The target is a predicted Fe-Mo cluster-binding protein of the NifX family, from Eubacteriales.

Target sequence: MDKKEDEKYLVAVATSDGILVDNHFGRAKTFYIYQIENDFDIKEVEYRNVSAVCEGGSHDTEKLIENIKNLSDCRYLLVSKIGDVALNIAKSYGITPIEIPGKIEDSIEELIKFKKIQDLFR

Starting nanobody, numbered sequentially along the chain: EVQVVESGGGLVQPGGSLRLSCAASGFPSTDSVEYFGWYRQAPGNQHERVAIILSLGFTDYPDSVKGRFTISRDNAKNTGYLQMNSLKSEDTAVYYCAAVLPSDLGIPYWGQGTQVTVSS

This is the structural model for those sequences.
């Protein structure tokens, strides 16, 4: 049967208020998790609390990896800023970080456009 | 009719810089370009995405050019730009601009290409 395959994926959003993509990844304490289905059905499904990576000084790399592992079920990670080390680690776990501050709904809509546009160029 | 025109290519020495322009025109005045992308193709190679910029300012670059190339846009002119610094011989290619409109997210409009040659 010609049933279209459903596409579901999770997007983690670094946000302090649930409204704006406003956190640097290293300072984020909460990630809001959104499920995107068929590139238009957007649901907020949970919150995940983490310890900020910049606490405790010299052990940042181990905490950084732990926080990224806790997001490894997410395909995309929306932040206002992310450092090169965190970016590379996230990519190694199959997460695509995107620096896209703004209203969460606008930023998710832009992500969906980005995904569609990438599909046009093989 | 929608048109995309690249300019700014040329011959440059290694370590040099070029700025490419991509002018998009021929669409309703109330539309703006949703997406500018720069792609390149060297002889014998597949097309490689070099830079993209979306309407909210999201940008993405492959590792091969990250830190050296910067995409930008002037929405008032419907023009995208690629600033290429620290050019290397492996950057030699034809550079193509692609533009996507909000009403035609499934249809990229390509320019003719502009040659960039980096040689000593």
């Amino acid at each position: 049967m010609d049933k279209k395959e459903d596409e579901k994926y999770l997007v983690a959003v670094a946000t302090s208020d649930g409204i704006l993509v406003d956190n640097h990844f290293g300072r984020a304490k909460t990630f809001y998790i959104y499920q995107i289905e068929n590139d238009f059905d957007i649901k907020e499904v949970e919150y995940r609390n983490v310890s900020a990576v910049c606490e405790g000084g010299s052990h940042d790399t181990e905490k950084l990896i732990e926080n990224i592992k806790n997001l490894s079920d997410c395909r995309y990670l929306l932040v206002s800023k992310i450092g090169d080390v965190a970016l590379n680690i996230a990519k190694s776990y199959g997460i695509t970080p995107i620096e896209i501050p703004g209203k969460i709904e606008d930023s998710i809509e832009e992500l969906i456009k980005f995904k569609k546009i990438q599909d046009l160029f093989r | 009719e929608v048109q995309v025109v690249e300019s700014g290519g040329g011959l440059v020495q290694p370590g040099g810089s070029l700025r490419l322009s991509c002018a998009a025109s021929g669409f309703p005045s109330t539309d703006s370009v949703e997406y500018f992308g720069w792609y390149r193709q060297a002889p014998g190679n597949q097309h490689e995405r070099v830079a993209i910029i979306l309407s909210l300012g999201f940008t993405d670059y492959p590792d091969s050019v990250k830190g050296r190339f910067t995409i930008s846009r002037d929405n008032a002119k419907n023009t995208g730009y690629l600033q290429m610094n620290s050019l290397k011989s492996e950057d030699t290619a034809v550079y193509y601009c692609a533009a996507v409109l909000p009403s035609d997210l499934g249809i990229p409009y390509w320019g003719q290409g502009t040659q960039v040659t980096v040689s000593s």

All structures and binding effects here are computed predictions, not bench measurements.

## Candidate 1: L54R

L54 sits in the binder's CDR2, with no assignable contacts because the starting design has no reliable placement on the target. L54R is predicted to be affinity-lowering. The variant has no reliable placement either, so contacts cannot explain the drop. The starting design remains the running best.

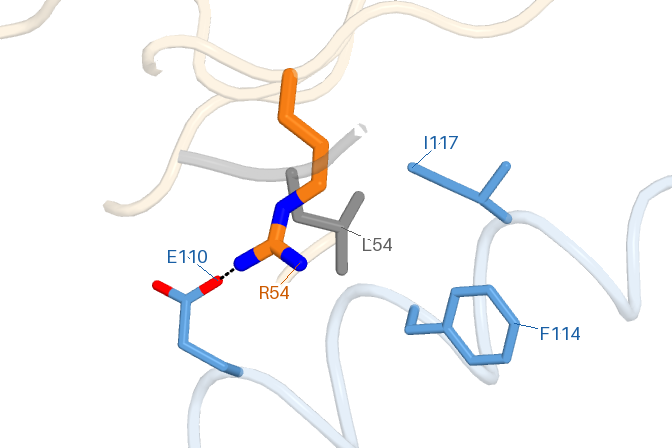
L54R near target E110, F114 and I117, with the old side chain gray, the new one orange and target residues blue. In every panel, a dashed line is a polar contact in that particular model; the text counts only contacts that most of the models share.

## Candidate 2: L56F/V100I

These swaps enlarge binder L56 in CDR2 and V100 in CDR3, whose contacts are likewise unknown. Predicted binding rises, and this becomes the running best.

A defined complex now emerges. Binder F56 rests against target I98, I100 and E110, while the binder's own I100 meets target I117 and F121 on a helix. The larger hydrophobic side chains probably fill these two patches better, though neither swap can be credited separately.

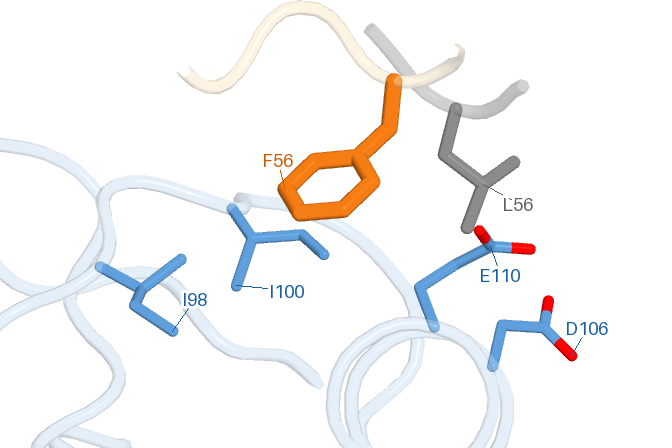
L56F with target I98, I100, D106 and E110.

## Candidate 3: Y35L/F58Y

Binder Y35 in CDR1 lies against target I117 and F121, and F58 in CDR2 against target I98 and F114. Binding is expected to decrease sharply relative to the running best, so both swaps are dropped. The variant no longer docks convincingly. Removing one ring from a hydrophobic patch or adding a polar hydroxyl to the other ring could be responsible.

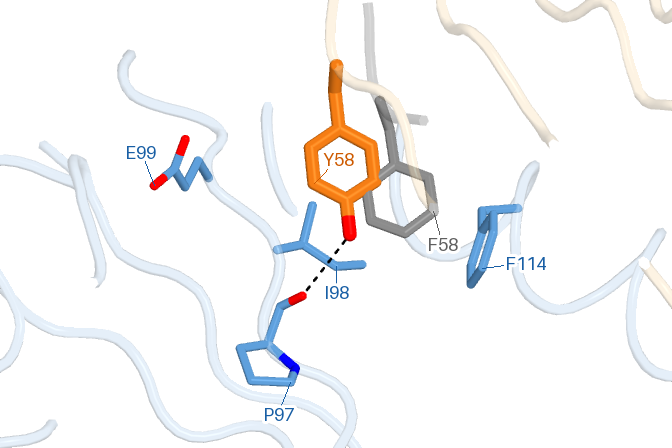
F58Y with target P97, I98, E99 and F114.

## Candidate 4: G106S

Binder G106 in CDR3 only grazes target L120. The variant's modelled affinity is higher than that of the running best, and S106 is carried forward. Serine makes the same glancing contact, so the interface does not explain the gain. It is less flexible than glycine and may steady the loop.

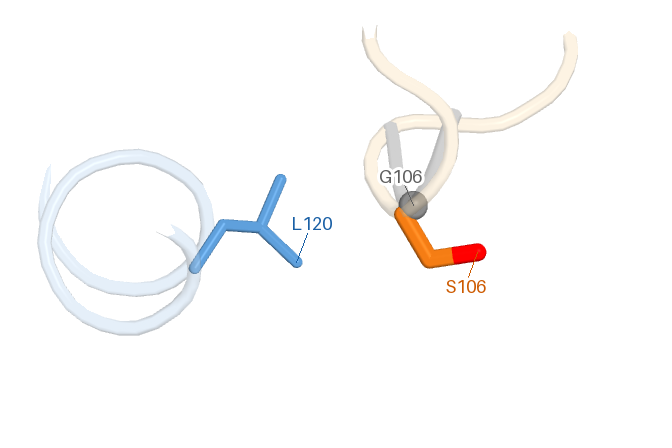
G106S beside target L120.

## Candidate 5: E34D/F58Y

Binder E34 in CDR1 sits near target E110, another negative charge, while binder F58 contacts target I98 and F114. The pair is predicted to be strongly affinity-lowering and is discarded. No dependable complex forms in the model. This second setback involving F58Y suggests that its hydroxyl suits the hydrophobic patch poorly, but shortening E34 could also be to blame.

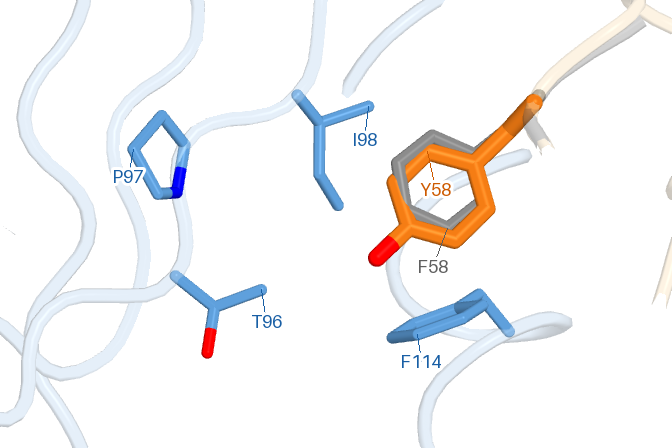
F58Y with target T96, P97, I98 and F114.

## Candidate 6: E34Y/L105E

Binder E34, near target E110, becomes aromatic, and L105 in CDR3, which leans on target K113, becomes acidic. Computed binding drops steeply, leaving the running best unchanged.

On paper, this removes a repulsion and offers a salt bridge, yet the binder's placement becomes uncertain. Leucine may be useful against the nonpolar stem of the lysine, or tyrosine may fit poorly at 34.

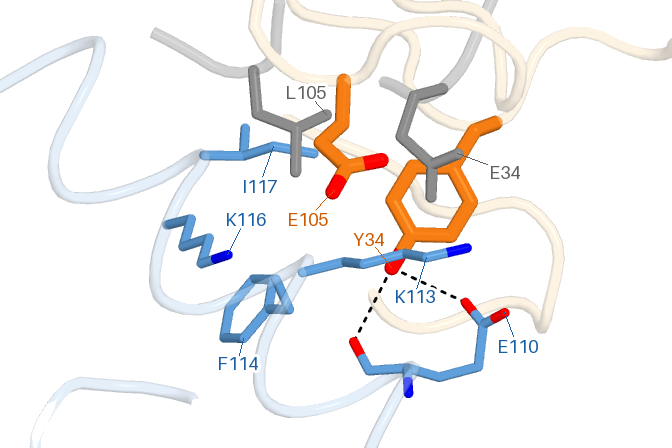
E34Y/L105E with target E110, K113, F114, K116 and I117.

## Candidate 7: A98V/L105E

In the binder's CDR3, A98 has no consistent target contact, while L105 touches target K113. Binding is expected to fall far below the running best, and neither swap is kept. There is no trustworthy geometry to inspect. L105E is a suspect, being shared with the previous candidate, although valine at 98 might disturb the base of the loop.

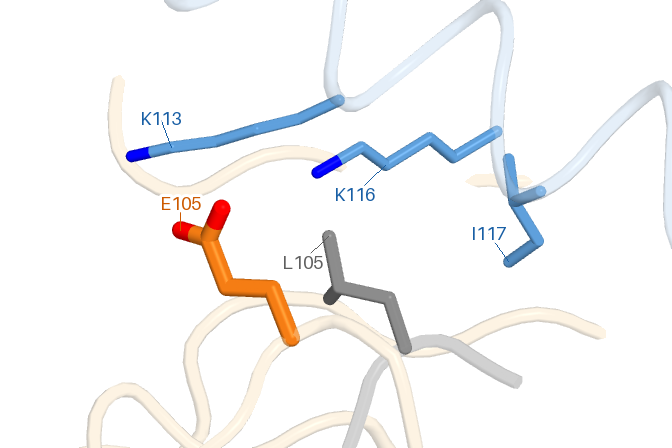
L105E with target K113, K116 and I117.

## Candidate 8: E34L/S106M

Binder E34 neighbours target E110, and binder S106 brushes target L120. With both made hydrophobic, predicted affinity is much lower, so the running best stands. The variant has no clear binding mode. Removing the like charge is again not enough, perhaps because glutamate contributes something else or because methionine crowds the loop.

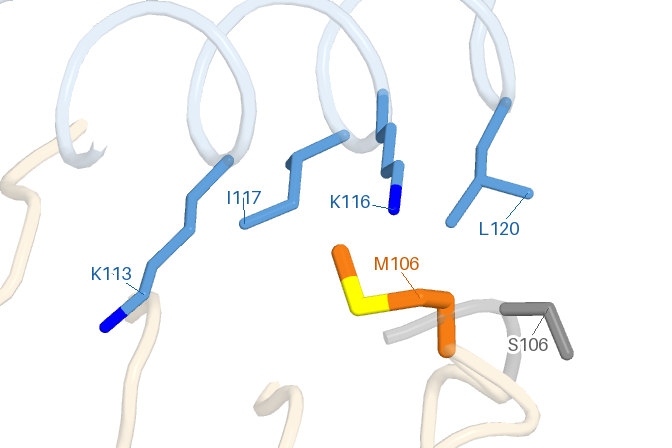
S106M, overlaid on the earlier design's pose, with target K113, K116, I117 and L120.

## Candidate 9: F56M/I100L/L105Y

Binder F56 covers target I98, I100 and E110, binder I100 meets target I117 and F121, and binder L105 touches target K113. The triple swap is computed to be strongly affinity-lowering and is set aside. Docking becomes unreliable. All three replacements remain largely nonpolar, which suggests that shape matters as well as hydrophobicity, though the damage cannot be pinned on one position.

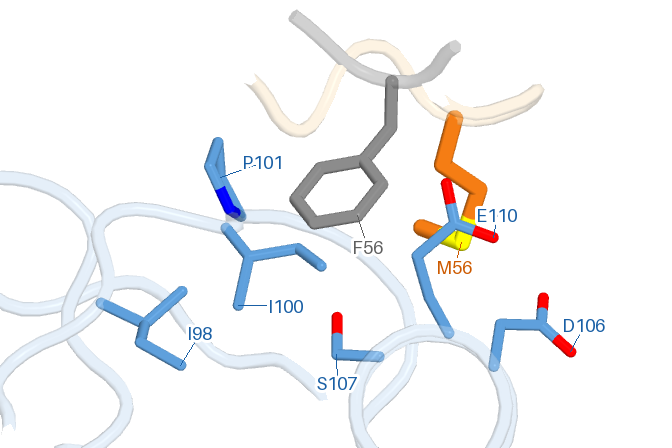
F56M with target I98, I100, P101, D106, S107 and E110.

## Candidate 10: F56R/S106F

Binder F56 gives up the ring that sits on target I98, I100 and E110, while binder S106, at the edge of target L120, gains one. Modelled binding drops sharply, and neither swap is retained. Arginine could in principle pair with target E110, but no convincing complex appears. A charge beside two isoleucines is plausibly costly, as is extra bulk at 106.

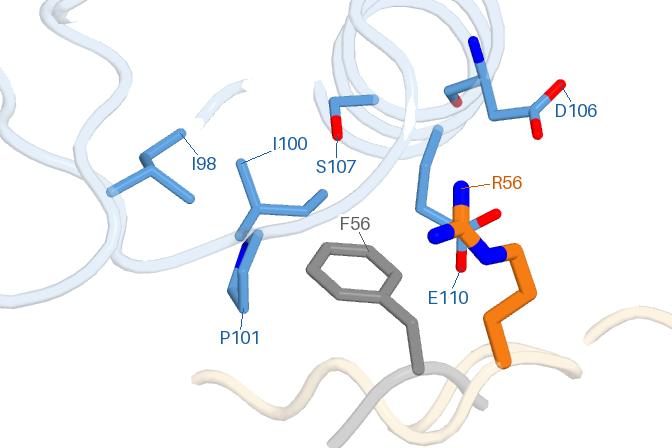
F56R with target I98, I100, P101, D106, S107 and E110.

## Candidate 11: E34D/F56L/S106D

On the binder, E34 shortens near target E110, F56 reverts to leucine over the target's I98/I100 patch, and S106 turns acidic beside target L120. Binding is expected to decrease greatly, so the running best holds. The binder's position is again unresolved. That fits a need for the ring at 56, but the two aspartates confound the comparison.

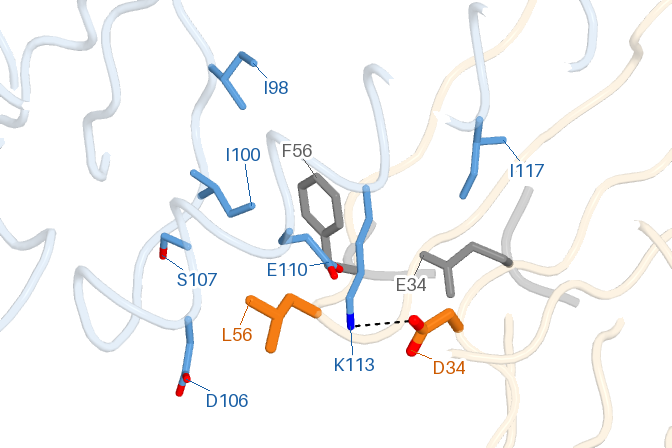
E34D/F56L with target I98, I100, E110, K113 and I117.

## Candidate 12: E34D/Y35F/P108F

Binder E34 lies near target E110, binder Y35 contacts target I117 and F121, and P108 in CDR3 also meets target F121. Predicted affinity is far lower than that of the running best, and the swaps are discarded. Without a credible complex, the cause stays open: the shorter acid, the missing hydroxyl or the loss of proline's rigidity could each matter.

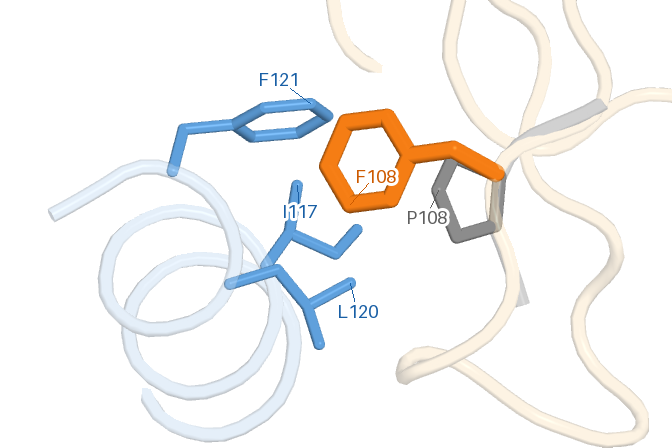
P108F, overlaid on the earlier design's pose, with target I117, L120 and F121.

## Candidate 13: F58W

Binder F58 sits against target I98 and F114. F58W is predicted to be affinity-lowering, so the running best keeps phenylalanine. Tryptophan preserves both contacts and also reaches target T96, so the contacts alone do not explain the loss. The larger ring may fit less comfortably among its present neighbours.

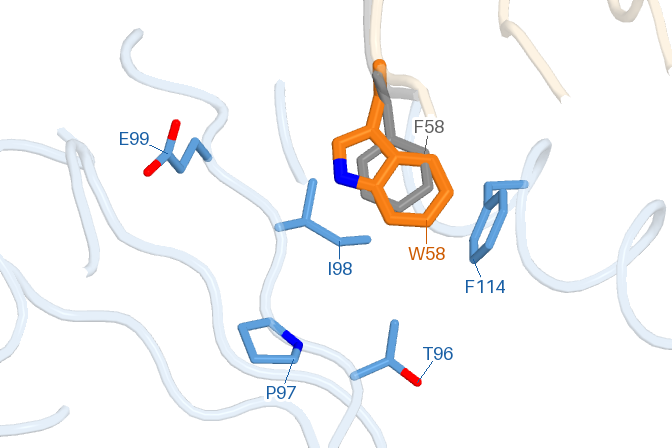
F58W with target T96, P97, I98, E99 and F114.

## Candidate 14: L54V/P102E

Binder L54 now rests on target F114, while P102 in CDR3 has no lasting target contact. Computed binding rises, making this the running best.

V54 still touches target F114, and binder E102 forms a salt bridge with target K113, although binder P108 loses its contact with target F121. The charge pair is a plausible source of the gain, and unlike L105E it leaves the leucine against that lysine. The smaller valine may also contribute.

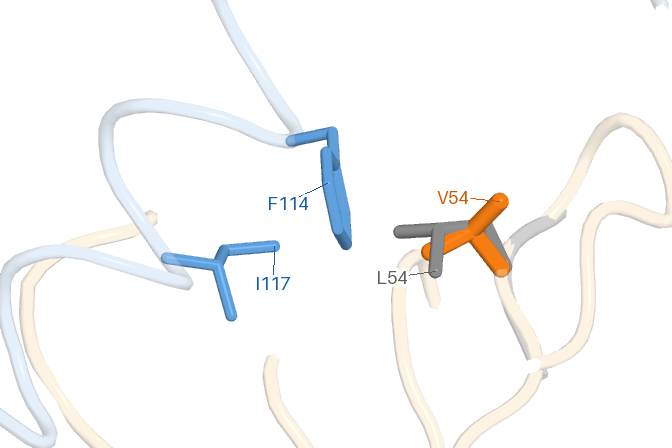
L54V with target F114 and I117.

## Candidate 15: S29P/F56K

Binder S29 in CDR1 makes no regular target contact, whereas binder F56 lies on target I98, I100 and E110. Binding is expected to decrease sharply, and the pair is dropped. The model cannot place this variant reliably. As with arginine, a positive charge at 56 seems a poor trade for aromatic packing, though proline could also distort CDR1.

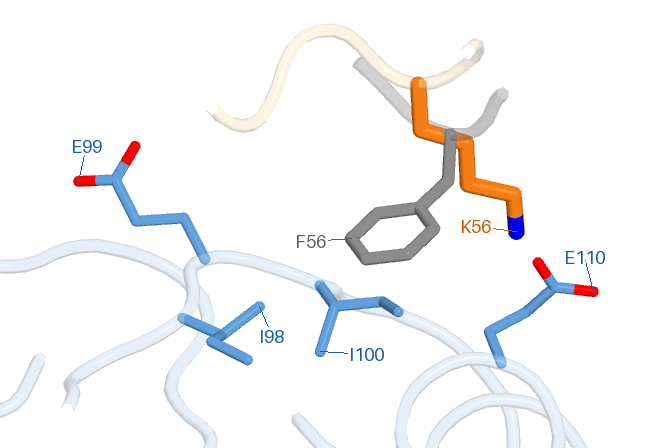
F56K with target I98, E99, I100 and E110.

## Candidate 16: V33I/I52L/F58W

Binder V33 in CDR1 has no persistent target contact. In CDR2, I52 touches target F114, and F58 touches target I98 and F114. Modelled affinity is higher than that of the running best, and all three swaps are carried forward.

I33 still has no consistent contact, L52 stays on target F114, and W58 spans target T96, I98 and F114. Elsewhere, binder framework residue K66 exchanges its proximity to the like-charged target K91 for a salt bridge with target D84. Since F58W alone was unfavorable, its effect probably depends on context: the changes at 33 and 52, or the earlier L54V/P102E, may accommodate the ring. Alternatively, the companion swaps may simply outweigh its cost.

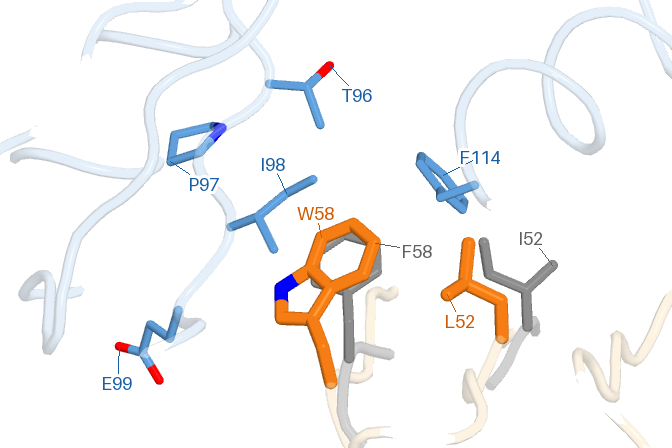
I52L/F58W with target T96, P97, I98, E99 and F114.

## Candidate 17: E34D/F56L/W58F

Binder E34, still near target E110, now also lies against target K113 and I117. Binder F56 covers target I98, I100 and E110, and binder W58 covers target T96, I98 and F114. Shrinking all three is predicted to be strongly affinity-lowering, and the running best stays. No well-defined complex remains, plausibly because too much packing is lost at once.

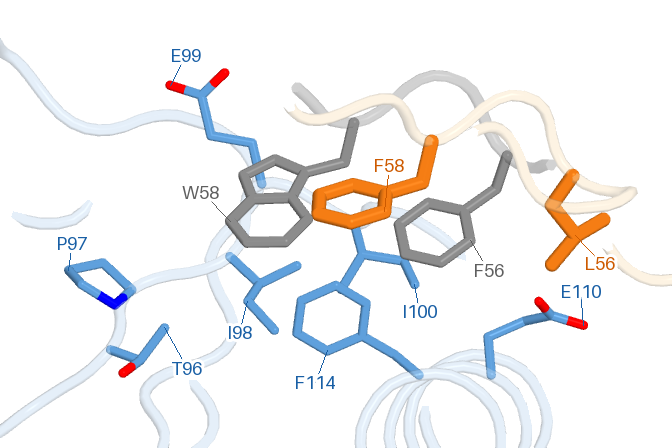
F56L/W58F with target T96, I98, I100, E110 and F114.

## What the predictions favor

The overall best is candidate 16, carrying V33I/I52L/L54V/L56F/F58W/V100I/P102E/G106S. It has a confidently modelled interface and is predicted to bind far better than the start.

Final sequence: EVQVVESGGGLVQPGGSLRLSCAASGFPSTDSIEYFGWYRQAPGNQHERVALIVSFGWTDYPDSVKGRFTISRDNAKNTGYLQMNSLKSEDTAVYYCAAILESDLSIPYWGQGTQVTVSS

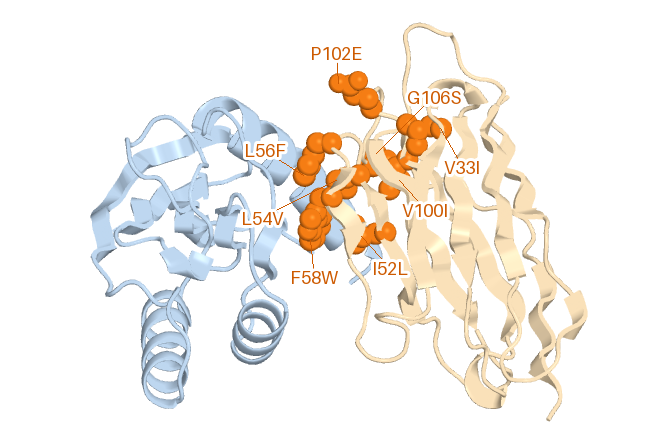
The whole final complex, with the target pale blue, the binder pale orange and side chains that differ from the start as orange spheres.

The predictions favor well-fitted hydrophobic coverage of two target patches. Around target I98, I100 and F114, the binder uses aromatic F56 and W58 with aliphatic L52 and V54, and phenylalanine also serves at 58. On the helix, binder Y35 and I100 cover target I117 and F121, while binder Y39, P108 and W110 also gather around that phenylalanine.

Complementary charges complete the modelled interface: binder E102 pairs with target K113, binder D60 with target K91, and binder K66 with target D84. Binder Y61 adds a backbone hydrogen bond to target K91. Serine is preferred to glycine at binder position 106.

The predictions argue for keeping binder F56, L105 and even E34, despite its like-charged neighbour, and for avoiding tyrosine at 58 or bulky or acidic residues at 106. Those cautions all come from combined swaps, so they identify risks rather than proven individual causes.